Scientist: A tyrosine on a helix, near a loop carrying aspartate and threonine, marks this site on ribosome hibernation promoting factor from unclassified Xanthomonadales.

The target sequence is: MQIELTGHGVDITPALRDYVNEKIGRIKRHFEQLISVHVVMHLDKIDHRVEATINASQKRFHAEFSASDMYAAIDGLADRLDAQVRKHKEKVSDHHRDEGNELKTGT

The starting minibinder, 74 residues long, is: SQELEELFAELMRLLEALENGDVSIRELDRGIFKFQTRVNERRRNGGDLSGFAEEDYARIMERYEEYFARLQQQ

Predicted structure:
């Protein structure tokens, strides 16, 4: 998977790059059709905004999230992207998730 | 600019504190973003960037990258 990370008004630090790779990698684990991701980080005063476009076979996902901390913004972005991907998977297939031997045993 | 010089000195302090375990990576990044915000505002408003040494900033970022690379090799 290729993640392209661009900063507008902000320098991409090694820790930010690693964090983006980690959070987006979680989506890749349950959505193998993911081809590429382009993440853009924006910084204006205290506004830390991230947006991302995920390209898959014949589907494109886009989300953005703003916070007063860049790491919190990435967390929110990842959650929104994950929700979109999971909704898409439910329309195509949701049999990849297998949590145990019983449906919800009240474990 | 004296403000930029002060913010720059703060970045050096944060980097040293990170290496000593007194500050988190996120705290250093936050300091970097604060610095970038002030630089961006001055550029947008035509403000004075004199007294800002890009070479010194590049050295801070290089040292940060070296530190982070060492963590990744553990």
């Amino acid at each position: 998977m290729q993640i392209e990370l661009t900063g507008h008004g902000v320098d991409i630090t090694p820790a930010l790059r690693d964090y983006v790779n980690e959070k987006i990698g979680r989506i890749k684990r349950h959505f193998e059709q993911l081809i590429s991701v382009h993440v853009v980080m924006h910084l204006d005063k205290i506004d830390h905004r991230v947006e991302a476009t995920i390209n898959a076979s014949q589907k494109r996902f886009h989300a953005e999230f703003s916070a007063s901390d860049m790491y919190a913004a990435i967390d929110g972005l990842a959650d929104r992207l994950d929700a979109q991907v999971r909704k898409h998977k439910e329309k195509v297939s949701d049999h990849h998730r297998d949590e145990g031997n019983e449906l919800k045993t009240g474990t | 600019s004296q403000e930029l010089e002060e913010l720059f000195a703060e970045l050096m302090r944060l980097l040293e504190a990170l290496e000593n375990g007194d500050v988190s990576i996120r705290e250093l990044d936050r300091g970097i973003f604060k610095f970038q915000t002030r630089v961006n505002e001055r550029r947008r408003n035509g403000g004075d960037l004199s007294g800002f040494a890009e070479e010194d900033y590049a050295r801070i970022m290089e040292r940060y990258e070296e530190y982070f690379a060492r963590l990744q090799q553990q």

How do they meet?

Colleague: The binder's second helix runs from target Tyr71 past Thr13 to Asp44, while its third covers target Asp11, Pro14 and their neighbours. Every structure and every verdict on binding here comes from computation, with nothing measured. Each candidate is compared with the baseline, the best design so far.

Scientist: What does Thr37Tyr do in the second helix?

Colleague: Predicted affinity is about the same. Threonine touches target Lys45 and hydrogen-bonds to its backbone. Tyrosine rests against Asp44 and Lys45 but loses that bond, and binder Arg44 loses its salt bridge to Asp44. The new packing may offset those losses. Threonine stays.

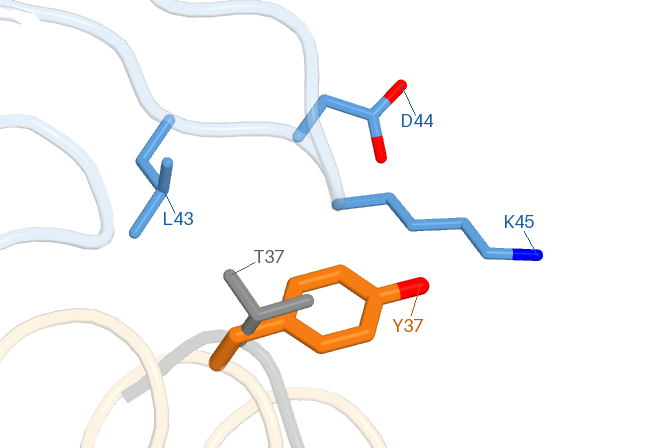
Thr37Tyr beside target Leu43, Asp44 and Lys45, with the old side chain gray, the new one orange and target residues blue. Only one of the repeated predictions is pictured each time, with dashes for its possible hydrogen bonds; some don't hold up in repeat predictions, and the text doesn't count them.

Scientist: And Glu65Ile, in the third helix?

Colleague: It is expected to make little difference, so the baseline stands. Both side chains lie against target Pro14, a contact that apparently needs no charge.

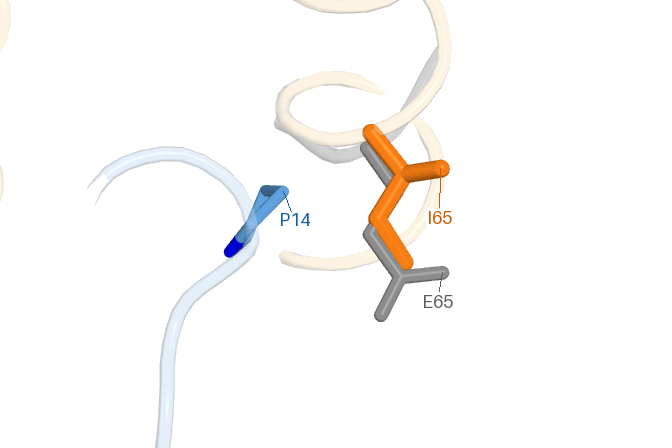
Glu65Ile beside target Pro14.

Scientist: What about Tyr57Arg on that helix?

Colleague: It is predicted to weaken binding greatly. Tyrosine rests against target Asp11 and hydrogen-bonds to it. Arginine forms a salt bridge instead, while binder Gln36 loses its own bond to Asp11. Binder Ile25 and Met61 gain contacts with target Ala15 and Thr13, without making up the loss. The fit around Asp11 seems to matter more than opposite charge.

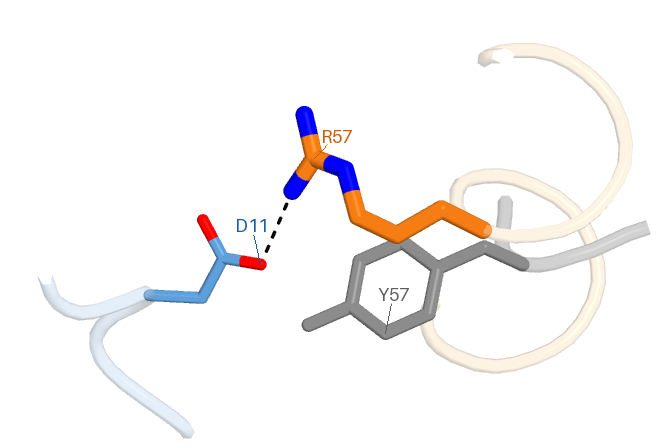
Tyr57Arg beside target Asp11.

Scientist: How does Arg30Ile fare in the second helix?

Colleague: Predicted affinity is lower. Arginine forms a salt bridge with target Asp69, which the shorter, uncharged isoleucine only grazes. Losing that pairing is the likely cost.

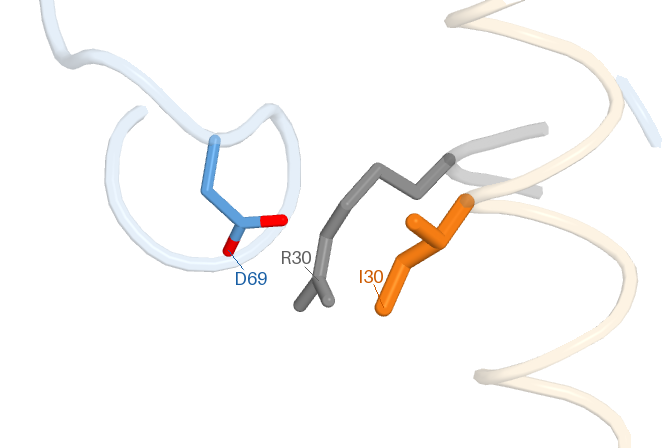
Arg30Ile beside target Asp69.

Scientist: And Phe33Val, a turn along?

Colleague: That is expected to hurt badly. The ring nestles among target Val10, Leu16, Leu43 and Met70, whereas valine reaches only Leu43, probably leaving this hydrophobic pocket underfilled. Binder Thr37 also stops packing against target Lys45.

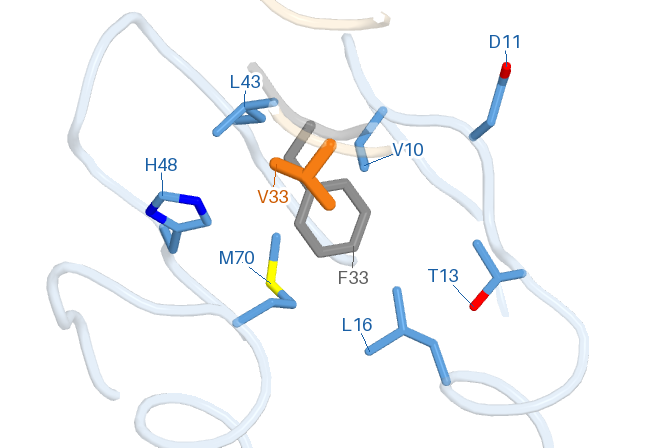
Phe33Val among target residues including Val10, Leu16, Leu43 and Met70.

Scientist: What happens with Asp29Glu, also in the second helix?

Colleague: The mutation is predicted to weaken binding. Both acids hydrogen-bond to target Thr13 and Tyr71, but glutamate no longer packs against Tyr71. The links from binder Arg30 to target Asp69 and binder Gln36 to target Asp11 also disappear, suggesting that the extra length disturbs the surrounding fit.

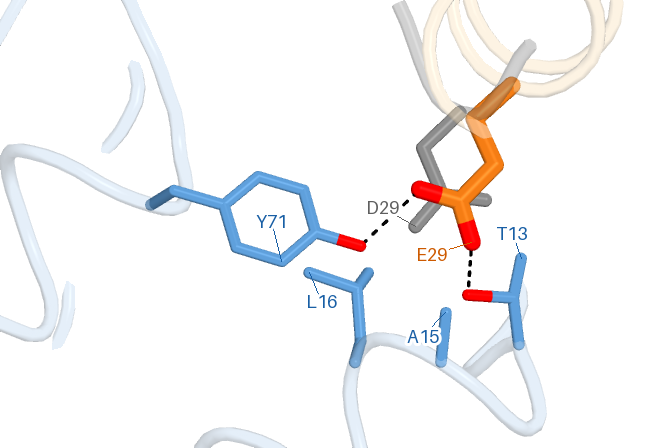
Asp29Glu with target Thr13, Ala15, Leu16 and Tyr71.

Scientist: What about Phe33Ile?

Colleague: Predicted affinity drops. Of the ring's four target partners, isoleucine retains only Leu43, although binder Met61 picks up target Thr13. As with valine, being hydrophobic seems insufficient without the ring's reach.

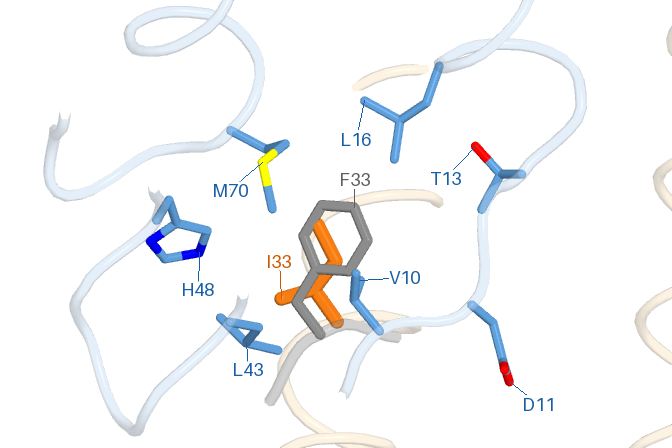
Phe33Ile among target residues including Val10, Leu16, Leu43 and Met70.

Scientist: And Arg26Ser, early in the second helix?

Colleague: Predicted affinity is far lower. Arginine lies against target Tyr71, while serine makes no lasting contact with the target. A long, positively charged side chain suits an aromatic ring, and serine is probably too short to get there.

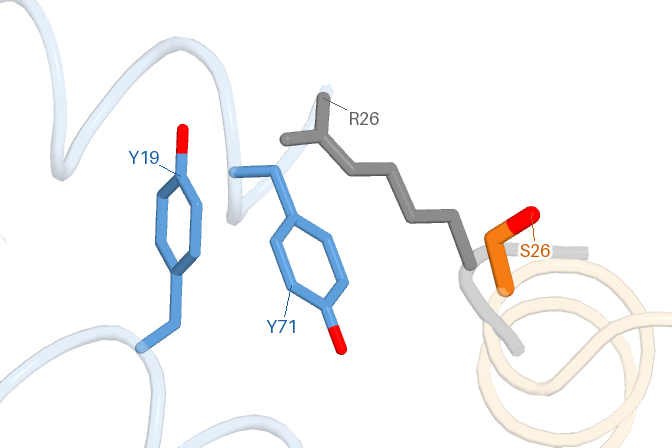
Arg26Ser with target Tyr19 and Tyr71.

Scientist: What does Phe68Ile do in the third helix?

Colleague: It is expected to hurt a great deal. Phenylalanine spans Pro14, Ala15 and Asp18 on a target helix, and isoleucine keeps only Pro14. A broad ring presumably covers that surface better.

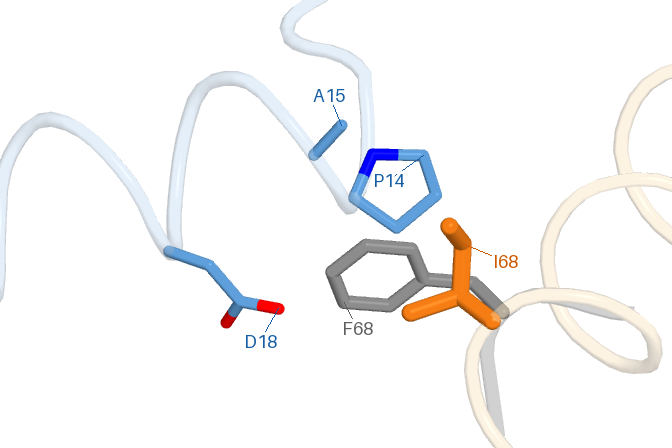
Phe68Ile with target Pro14, Ala15 and Asp18.

Scientist: How about Ile25Pro, at the start of the second helix?

Colleague: This is predicted to strengthen binding, and the candidate becomes the baseline. Isoleucine merely brushes target Ala15 and Tyr71, and proline brushes only Ala15, so the contacts don't explain the gain. Proline often suits a helix's first turn and might steady it here.

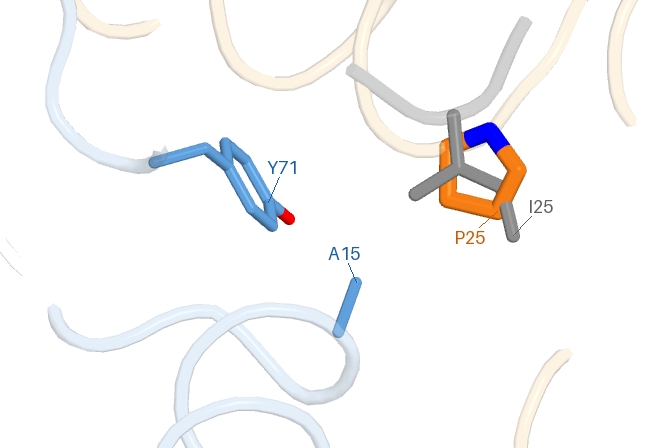
Ile25Pro with target Ala15 and Tyr71.

Scientist: With Pro25 carried forward, what does Phe68Glu do?

Colleague: It lowers predicted affinity. Glutamate keeps the packing with target Pro14, loses the rest and puts a negative charge near target Asp18. Both lost coverage and repulsion may contribute.

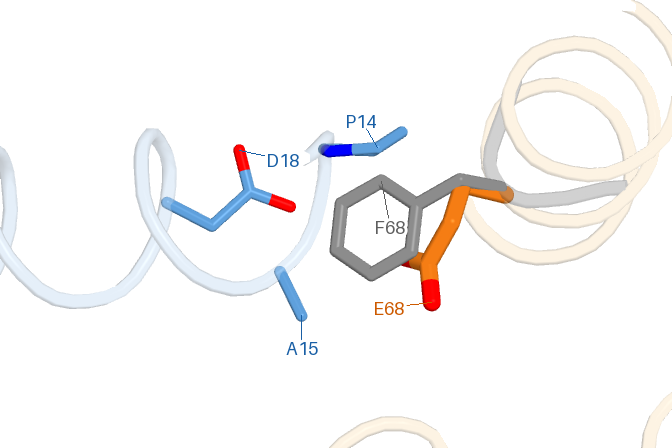
Phe68Glu with target Pro14, Ala15 and Asp18.

Scientist: And Glu41Lys, late in the second helix?

Colleague: Predicted binding is essentially unchanged, and glutamate stays. It only skims target Lys45, and the replacement has no consistent partner, so this position is probably too peripheral for charge reversal to matter.

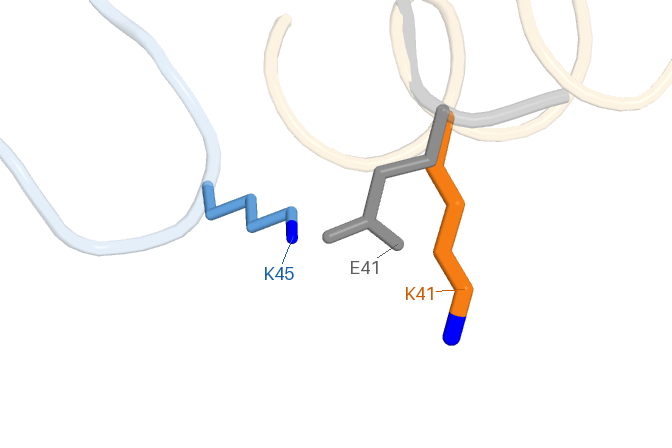
Glu41Lys near target Lys45.

Scientist: What about Phe33Trp?

Colleague: It is expected to help, and it joins Pro25 in the baseline. Tryptophan keeps target Leu16 and Met70, gives up Val10 and Leu43, and adds His48, Asp69 and Tyr71. Together with the valine and isoleucine results, that suggests a pocket suited to a large aromatic surface.

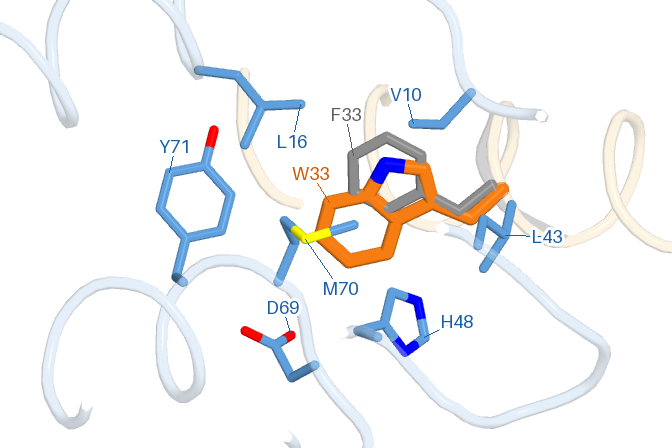
Phe33Trp among target residues including Leu16, His48, Asp69, Met70 and Tyr71.

Scientist: How does Gln72His fare, near the third helix's end?

Colleague: Predicted affinity holds about level, so the mutation isn't kept. Either side chain hardly reaches target Asp18, which seems to leave little to gain or lose.

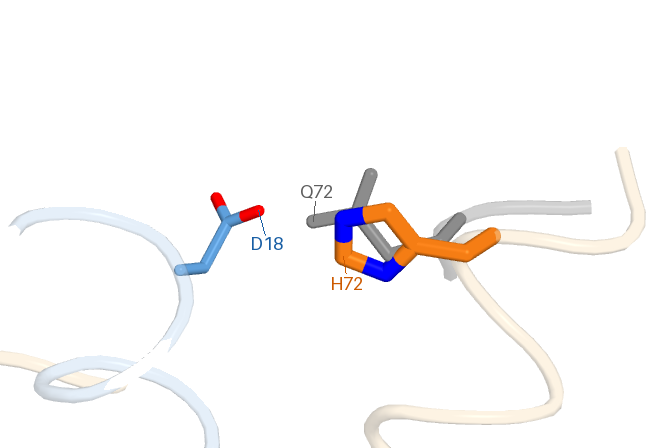
Gln72His near target Asp18.

Scientist: And Phe68Gln?

Colleague: Weaker binding is predicted. Glutamine holds on to target Pro14 but loses Ala15 and Asp18. Hydrophobic, acidic and neutral polar replacements all give up that packing, pointing to the missing ring as the shared cause.

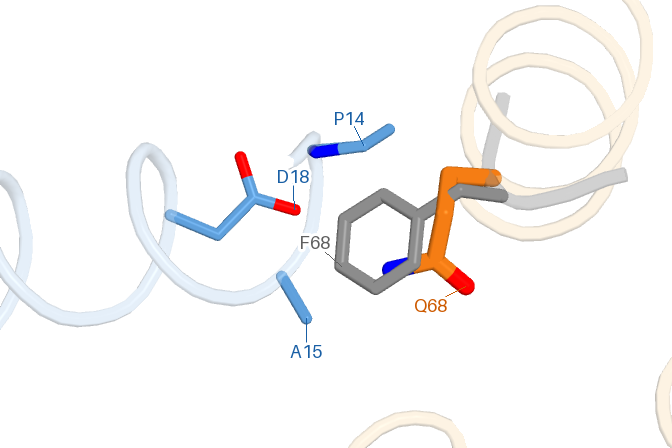
Phe68Gln with target Pro14, Ala15 and Asp18.

Scientist: What does Arg26Lys do?

Colleague: It is expected to hurt. Lysine keeps the positive charge and still lies against target Tyr71, so the contacts alone don't account for it. Arginine's flat guanidinium group may suit the ring better, something neither lysine nor serine offers.

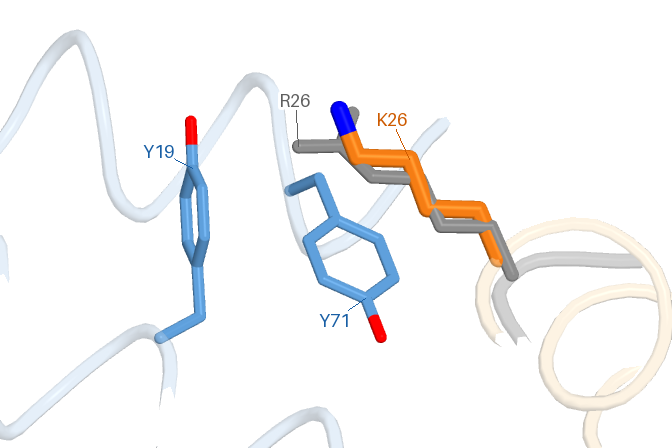
Arg26Lys with target Tyr19 and Tyr71.

Scientist: Which design comes out best overall?

Colleague: The one carrying Ile25Pro/Phe33Trp, with much higher predicted affinity than the start and a confidently modelled interface.

Its sequence is: SQELEELFAELMRLLEALENGDVSPRELDRGIWKFQTRVNERRRNGGDLSGFAEEDYARIMERYEEYFARLQQQ

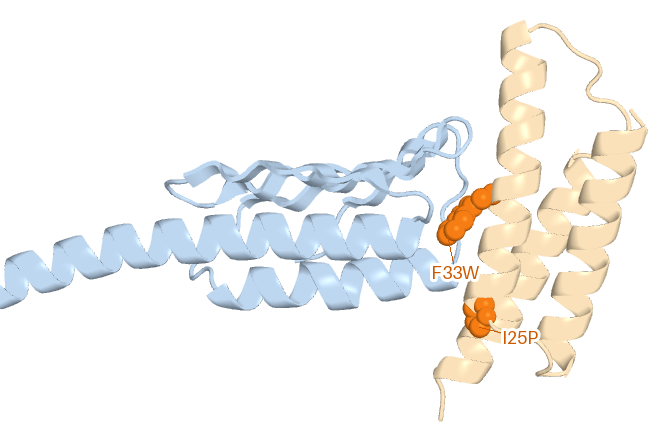
The final complex, with the target pale blue, the binder pale orange and the Ile25Pro/Phe33Trp side chains as orange spheres.

Scientist: So what does this target want from a binder?

Colleague: The predictions favor three aromatic side chains on the binder: Trp33 in the pocket by target Leu16 and Met70, Tyr57 hydrogen-bonded to target Asp11, and Phe68 across target Pro14, Ala15 and Asp18. They also favor binder Arg26 against target Tyr71, the short acid Asp29 bonded to target Thr13 and Tyr71, and Arg30 paired with target Asp69. Proline is preferred at binder position 25, possibly for its backbone shape.

Binder positions 37, 41, 65 and 72 each tolerate the one replacement tried. The changes to avoid, on these predictions, are replacing those rings with nonaromatic side chains and removing either of those arginines. Even swaps that preserve charge, such as Arg26Lys and Asp29Glu, are expected to weaken binding.